# Fitting a nanobody to a bacterial mRNA interferase

The site on this bacterial mRNA interferase poses a mixed chemical problem. Its loops offer lysines and exposed backbone, while neighbouring strands present tryptophan, proline and isoleucine. A binder must cover nonpolar surface while compensating the polar groups it takes out of water.

Target sequence: MVILQGDIYWLHLSEPKGSEPGYSHPVVIISNDSFNISNINTVSVVLLTSNQKWANIIGNVRLLKGEGNLPKSCIANITQITTINKSELGEKIGKLSNSKIEEIIAGINFYIKRRII

Starting nanobody (VHH): QVQLQESGGGLVQPGGSLRLSCAASGTTFSNSIVGWYRQAPGKERELVASIDDDDSIYYAESVEGRFTISRDNVKNTLYLQMNSLKPEDTAMYYCRDYDYRSWGQGTQVTVSS

Predicted starting complex, target first:
């Protein structure tokens, strides 16, 4: 399984247990490919939320229905950066355009850039 | 436990029609984000159509005008009506609920003369 920056995956949130379903959630790979193709066991991701209240957070990126095979408009929530094991990724949903990848990276930089207040 | 079972696939000639069904148990399709995906041999799965939790509908450009997605909340079933089928529509078709990790077995659609 080759994991690349800008890929969208179903992240496995929980395993099925008895009659309880296993849950998943879409994420975008944000770690760069020098690390992604290495033997490091982890990747860094941004959660995609369908909750539109997050659309107005500065730096967040709107993704339309059908972009990257997403079935619903989503917000890349740049404040929810998570590092996960590669084994927690489910199936690949799709891939973002380079311009959307760059928008997300810019949003992350805006979020983490040191500011003196 | 969420289980999805697709049906309705088959062999058809170009220009033909098929109606796919997806029966769900362990979840309800009402107020869910649900969709149809397809995977041709040697290709990645792609989204074909979806119904949002507000009933808004999306179609991939390649199928718009030919395919119609719908759901029956009484029967808890998702449908895909496929008209004017082309050889390019040949694929395994899957339904999926956005929130759950389960995929069904899929149903094969083959369009050939």
């Amino acid at each position: 399984m080759v994991i690349l920056q800008g890929d969208i995956y179903w992240l496995h949130l929980s395993e099925p247990k008895g009659s309880e379903p296993g849950y998943s959630h879409p994420v975008v790979i944000i770690s760069n490919d020098s690390f992604n193709i290495s033997n490091i066991n982890t990747v860094s991701v941004v959660l995609l939320t369908s909750n539109q209240k997050w659309a107005n957070i500065i730096g967040n990126v709107r993704l339309l229905k059908g972009e990257g095979n997403l079935p619903k408009s989503c917000i890349a929530n740049i404040t929810q950066i998570t590092t996960i094991n590669k084994s927690e990724l489910g199936e690949k949903i799709g891939k973002l355009s380079n311009s959307k990848i760059e928008e997300i990276i810019a949003g992350i930089n805006f979020y983490i850039k040191r500011r003196i207040i | 436990q969420v289980q999805l079972q697709e049906s309705g696939g088959g062999l058809v000639q170009p220009g033909g029609s098929l109606r796919l069904s997806c029966a769900a148990s362990g979840t309800t399709f009402s107020n869910s984000i649900v969709g149809w995906y397809r995977q041709a041999p040697g290709k990645e799965r792609e989204l074909v159509a979806s119904i949002d939790d507000d009933d808004s509908i999306y179609y991939a450009e390649s199928v718009e005008g030919r395919f119609t997605i719908s759901r029956d909340n009484v029967k808890n079933t998702l449908y895909l009506q496929m008209n004017s089928l082309k050889p390019e529509d040949t694929a395994m078709y899957y339904c999926r609920d956005y929130d759950y990790r389960s995929w069904g077995q899929g149903t094969q659609v083959t369009v050939s003369s």

All structures and binding effects here are computed, not measured. Numbering is sequential along each chain and follows no antibody scheme. Every change is in the nanobody, and each mutant is built from and compared with the working design, the best so far.

## p.Asp52Tyr and p.Ser56Asp

With p.Asp52Tyr and p.Ser56Asp, the binder is predicted to be far looser than the starting design. In CDR2, Asp52 forms salt bridges with target Lys65 and Lys72, while Ser56 only grazes Lys65. Tyrosine cannot replace that charge, a plausible cost, although the mutant has no reliable pose to inspect.

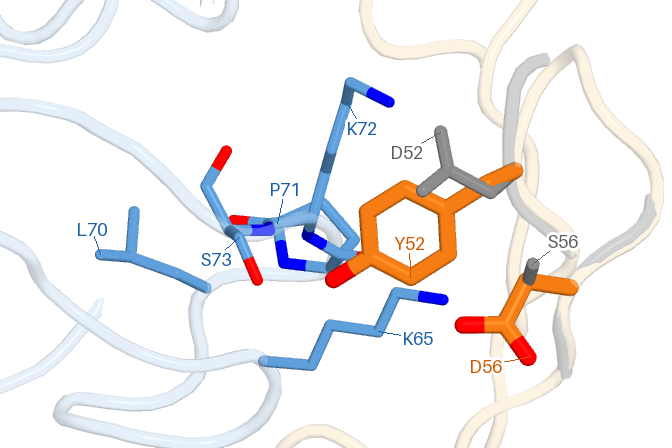
Overlaid on the earlier pose, p.Asp52Tyr and p.Ser56Asp appear near target Lys65 and Lys72, with old side chains gray, new ones orange and target residues blue. Each close-up shows one of several predicted models, with close polar atoms joined by dashes; the text counts only contacts that most of the models share.

## p.Asp52Lys and p.Arg96Asn

For p.Asp52Lys with p.Arg96Asn, the model expects binding to fall sharply. The first change would put a positive charge beside the target lysines. The second removes a CDR3 arginine that lies against target Trp10 and hydrogen-bonds to target Ser24. Either could explain why no convincing complex emerges.

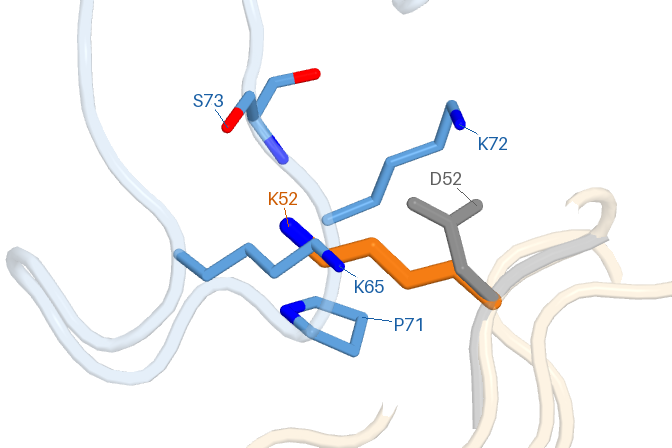
The p.Asp52Lys change is overlaid on the earlier pose near target Lys65 and Lys72.

## p.Asp52Glu and p.Tyr58Thr

Together, p.Asp52Glu and p.Tyr58Thr are predicted to reduce affinity greatly. Glutamate keeps the charge but reaches farther, and threonine gives up a CDR2 ring resting on target Lys65 and Gly66. The pose is uncertain, but an acid at binder position 52 is apparently not enough here.

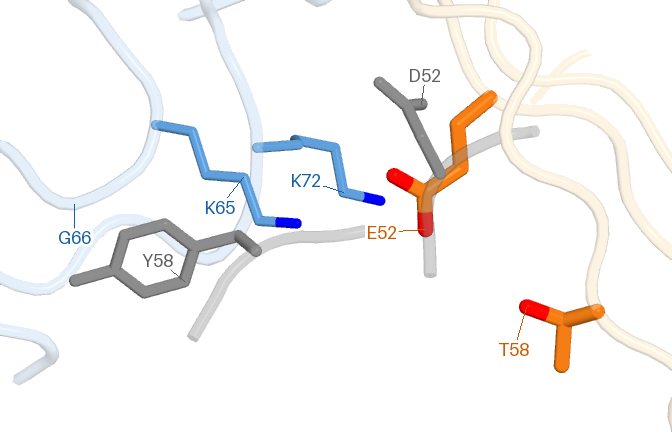
The changes p.Asp52Glu and p.Tyr58Thr appear with target Lys65, Gly66 and Lys72.

## p.Asp52Phe and p.Tyr98Arg

The mutant carrying p.Asp52Phe and p.Tyr98Arg is modelled as much looser. Besides losing the acid, it puts a charge where CDR3 Tyr98 covered target Trp10, Pro26 and Pro71. That largely nonpolar patch probably suits arginine poorly, though no dependable pose confirms this.

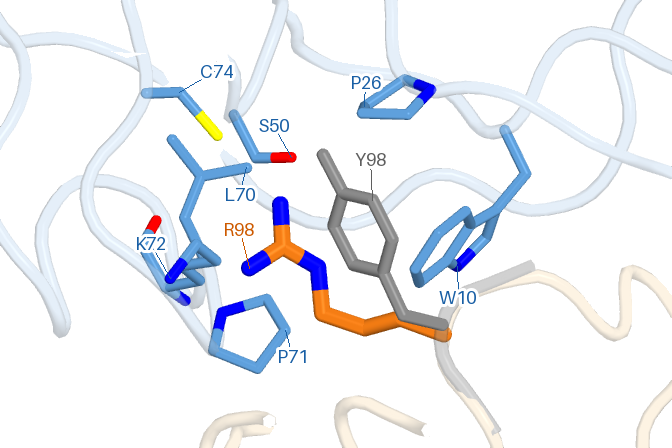
The p.Tyr98Arg change is set on the earlier pose beside target Trp10, Pro26 and Pro71.

## p.Ile33Phe and p.Arg101Asn

For p.Ile33Phe with p.Arg101Asn, binding is expected to drop steeply. Ile33 in CDR1 sits against target Pro71 and Lys72, where phenylalanine may be too bulky. Arg101 in CDR3 reaches target His12, Ser14, Glu15, Pro16 and Gly22, a span asparagine is unlikely to cover. The mutant cannot be placed reliably.

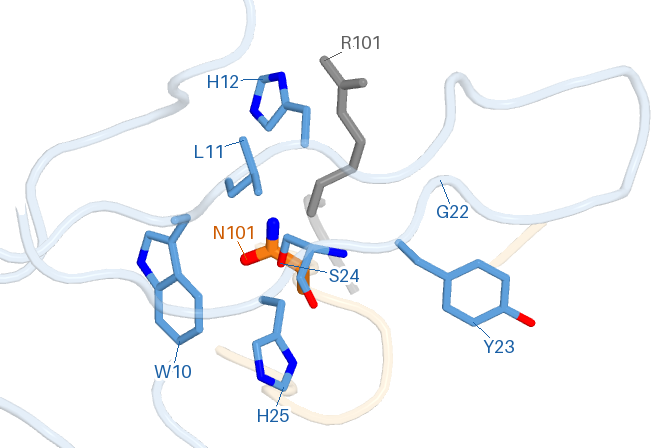
The p.Arg101Asn change is overlaid on the earlier pose near target Trp10, His12 and Gly22.

## p.Arg96Gly and p.Asp99Asn

Combining p.Arg96Gly and p.Asp99Asn is predicted to weaken affinity severely, leaving the pose unresolved. Glycine removes the side chain that met target Trp10 and may loosen CDR3. Binder Asp99 holds target Ser24 backbone to backbone, so its contacts suggest no obvious penalty for asparagine.

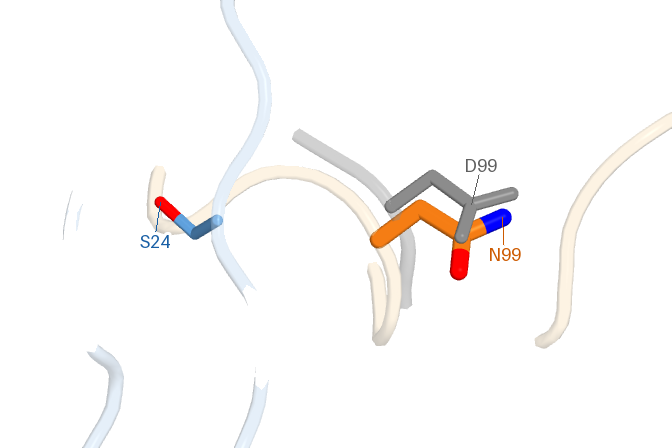
The p.Asp99Asn change appears with target Ser24.

## p.Ser50Trp and p.Tyr100Phe

With p.Ser50Trp and p.Tyr100Phe, the computed binding is far looser. Ser50 in CDR2 nestles against target Pro71 and hydrogen-bonds to its backbone, where an indole may not fit. Phenylalanine keeps the CDR3 ring that met target Pro21 and Tyr23, so it looks milder, but the changes are not separated and the pose is unreliable.

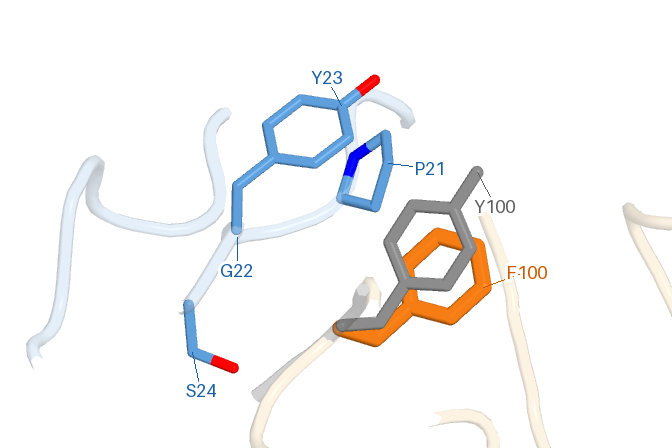
The p.Tyr100Phe change is set on the earlier pose beside target Pro21, Tyr23 and Ser24.

## p.Asp52His and p.Ile57Val

For p.Asp52His with p.Ile57Val, the model expects a large fall in binding and settles on no clear pose. Ile57 in CDR2 only brushes target Lys65, so losing the salt bridges of binder Asp52 seems the likelier cause.

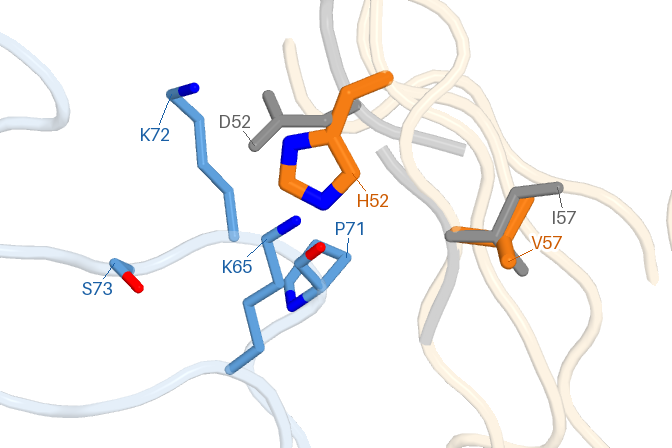
The changes p.Asp52His and p.Ile57Val are overlaid on the earlier pose near target Lys65 and Lys72.

## p.Asp52Tyr

Alone, p.Asp52Tyr is predicted to reduce affinity greatly. Replacing this aspartate is enough to lose a credible pose, whether through the missing charge beside the target lysines, the added bulk or both. The starting nanobody remains the working design.

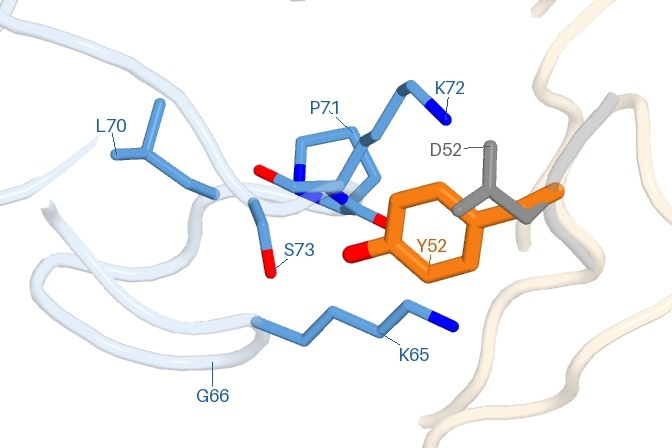
The p.Asp52Tyr change is set on the earlier pose among target Lys65, Pro71 and Lys72.

## p.Ile33Thr

The p.Ile33Thr mutant is predicted to bind far more tightly and becomes the working design. Threonine keeps the contact with target Pro71 and Lys72 and adds a hydrogen bond to that lysine. A small polar branch may suit this charged edge.

The pose also shifts, so the gain need not be local. Binder Tyr98 and Asp99 now engage target Lys72, and binder Arg101 meets target Trp10. The nanobody's N-terminus releases target Ser19 and Pro21, and its Asp52 loses the bridge to target Lys65.

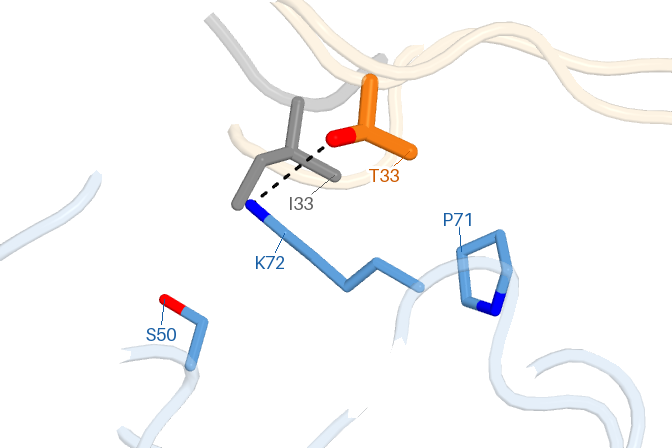
The p.Ile33Thr change appears with target Pro71 and Lys72.

## p.Phe29Leu and p.Tyr98Trp

For p.Phe29Leu with p.Tyr98Trp, the model expects binding to rise, and both are carried forward. Tyrosine touched target Trp10, Pro71 and Lys72. The larger indole leaves the lysine and spreads onto target Pro26, Leu70 and Ile93, plausibly outweighing the lost bridge from binder Asp99 to target Lys72. Position 29 in CDR1 makes no lasting target contact with either side chain.

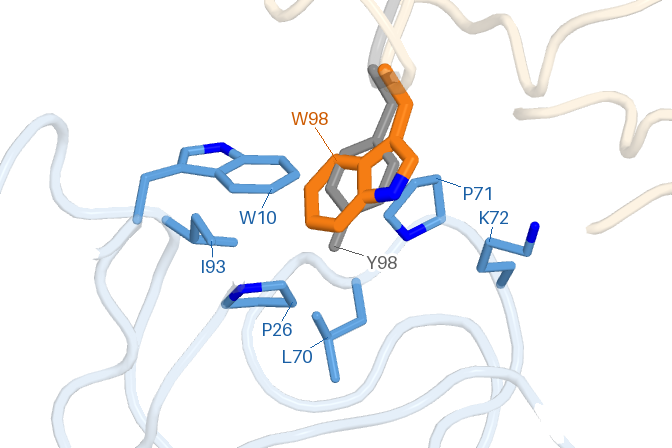
The p.Tyr98Trp change appears among target Trp10, Pro26, Leu70, Pro71 and Ile93.

## p.Ser56Glu

The change p.Ser56Glu is predicted to leave affinity about the same and is not adopted. By now binder Ser56 hydrogen-bonds to target Lys65, and glutamate makes this a salt bridge. Meanwhile binder Asp52 loses its bridge to target Lys72, so the effects may cancel.

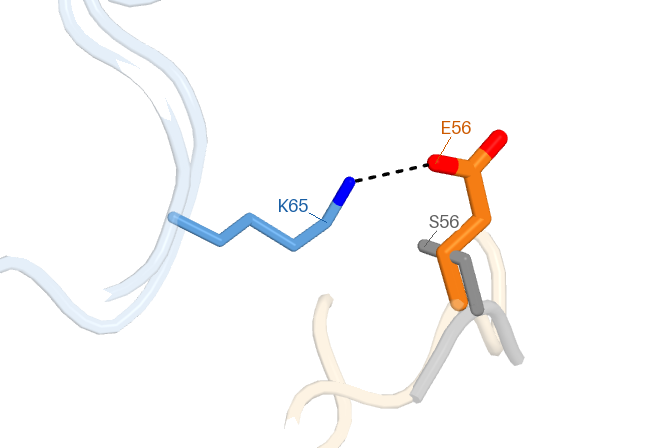
The p.Ser56Glu change appears with target Lys65.

## p.Asp52Asn and p.Arg101Lys

With p.Asp52Asn and p.Arg101Lys, the binder is modelled as far looser. Neutral asparagine gives up the bridge to target Lys72 and only skims that loop. Lysine still lies against target Trp10 and Ser24 but lacks arginine's hydrogen bond to the target Pro21 backbone. Both changes look conservative, yet each removes a polar interaction.

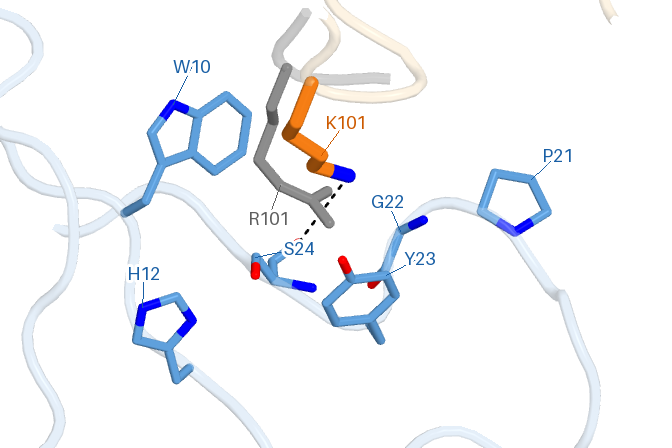
The p.Arg101Lys change appears with target Trp10, Pro21 and Ser24.

## p.Trp98Tyr and p.Arg101Asn

For p.Trp98Tyr with p.Arg101Asn, binding is expected to fall sharply. Tyrosine withdraws from target Pro26, Leu70 and Ile93. Asparagine hydrogen-bonds to target Trp10 and Glu91 but leaves target Pro21 and Ser24, while target Lys72 swaps its partner from binder Asp52 to Asp99. The new polar contacts apparently do not repay the losses.

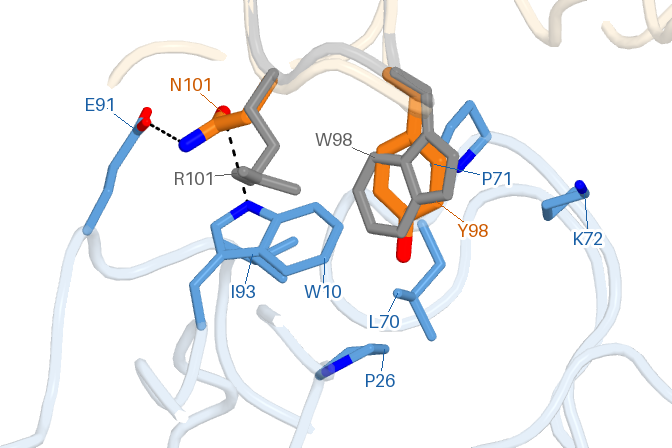
The changes p.Trp98Tyr and p.Arg101Asn appear with target Trp10, Pro26, Pro71 and Glu91.

## p.Trp98Tyr

By itself, p.Trp98Tyr is predicted to reduce affinity, so tryptophan stays. The smaller ring loses target Leu70 and Ile93, and the pose shifts, restoring the nanobody's N-terminal contacts while pulling its Arg101 off target Trp10 and Ser24. Because binder Leu29 remains, this isolates a benefit from the indole. The previous mutant's larger loss suggests that Arg101 also contributes.

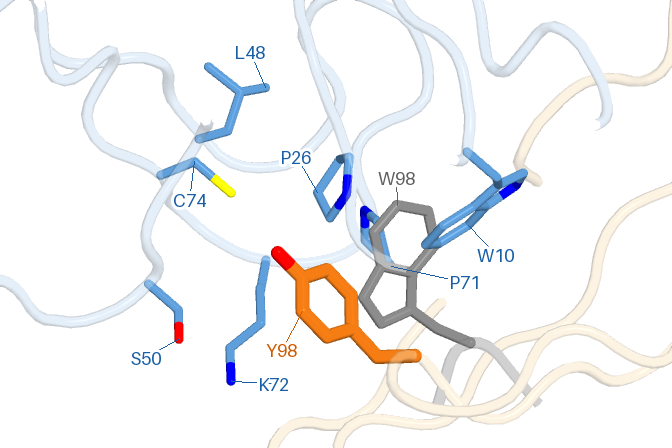
The p.Trp98Tyr change appears with target Trp10, Pro26, Pro71 and Lys72.

## p.Ser56Ala and p.Tyr58Lys

The mutant with p.Ser56Ala and p.Tyr58Lys is predicted to be much looser, with no trustworthy pose. Alanine cannot keep serine's hydrogen bond to target Lys65, and lysine replaces the ring covering that residue with a like charge. Lost contact and repulsion are both plausible causes.

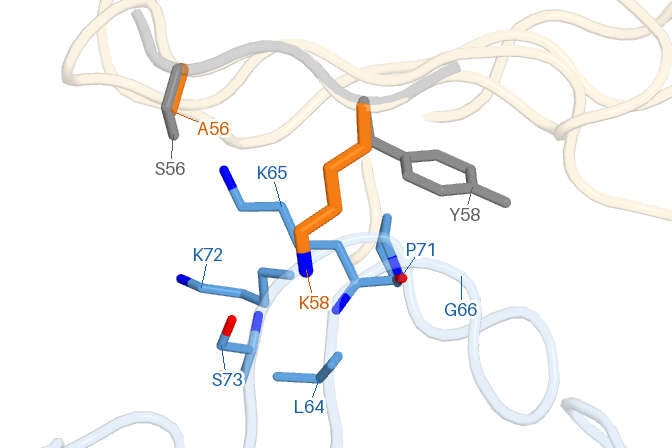
The changes p.Ser56Ala and p.Tyr58Lys are overlaid on the earlier pose near target Lys65 and Gly66.

## p.Ser56Glu and p.Arg96Tyr

For p.Ser56Glu with p.Arg96Tyr, the model expects binding to rise, and both join the working design. Binder Arg96, by now paired with target Glu91, gives way to a tyrosine that hydrogen-bonds to target Trp10. The CDR2 acids redistribute: Asp52 leaves target Lys72 to join Glu56 at target Lys65, and Asp53 takes over Lys72. Since p.Ser56Glu alone made little difference, the tyrosine probably drives the gain, perhaps in cooperation with the glutamate.

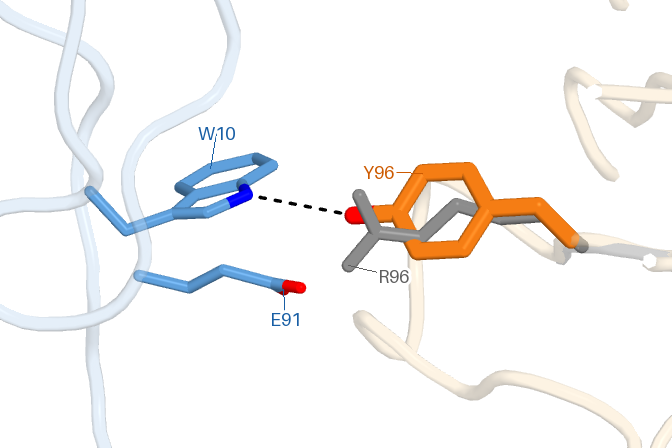
The p.Arg96Tyr change appears with target Trp10 and Glu91.

## p.Thr33Leu and p.Asp52Ser

Together, p.Thr33Leu and p.Asp52Ser are predicted to reduce affinity greatly, and neither is kept. Leucine may crowd target Pro71 and Lys72, and serine cannot form the salt bridge to target Lys65. Without a settled pose, both explanations remain tentative.

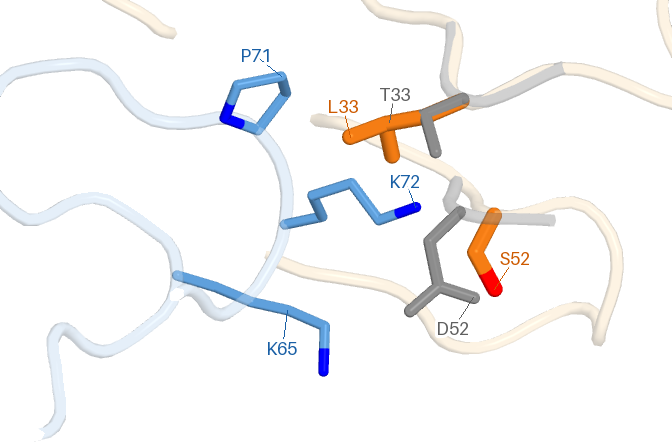
The changes p.Thr33Leu and p.Asp52Ser are set on the earlier pose near target Lys65, Pro71 and Lys72.

## The design with p.Phe29Leu, p.Ile33Thr, p.Ser56Glu, p.Arg96Tyr and p.Tyr98Trp

The best design overall carries these five changes. It has a confidently modelled interface and is predicted to bind far more tightly than the start.

Final sequence: QVQLQESGGGLVQPGGSLRLSCAASGTTLSNSTVGWYRQAPGKERELVASIDDDDEIYYAESVEGRFTISRDNVKNTLYLQMNSLKPEDTAMYYCYDWDYRSWGQGTQVTVSS

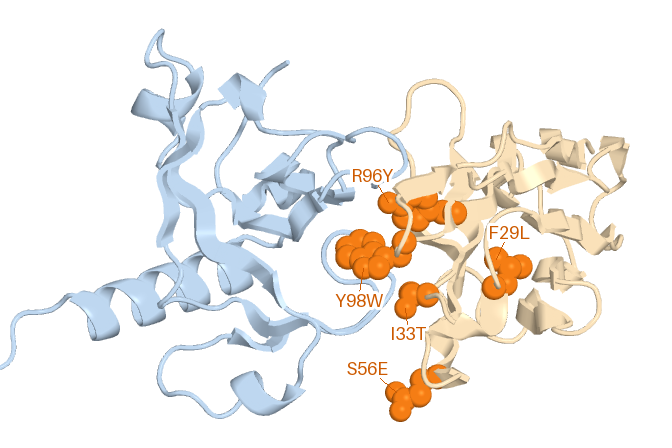
The whole final complex shows the target in pale blue and the binder in pale orange, with side chains that differ from the start as orange spheres.

## What this target wants from a binder

In CDR3, the predictions favor tryptophan at position 98, spanning the nonpolar patch of target Trp10, Pro26, Leu70, Pro71 and Ile93, with binder Tyr96 and Arg101 also engaging Trp10. In CDR1, they favor a small, polar threonine at 33. In CDR2, they favor aspartate at 52 facing the target lysines, accompanied by Asp53, Tyr58 and Glu56, although that glutamate brings no predicted gain alone.

Binder Ser50 holds the backbone of target Pro71. Framework Tyr37, Arg45 and Leu47 meet target Asn69, and framework Trp103 meets target Glu91, but no mutant tests these framework contacts.

The predictions argue against replacing binder Asp52 or Arg101, adding bulk at binder positions 33 or 50, and exchanging the rings at 58 or 98 for positive charges. Most of these warnings come from paired changes, so they are less certain than the preferences for threonine over isoleucine at 33, aspartate over tyrosine at 52 and tryptophan over tyrosine at 98.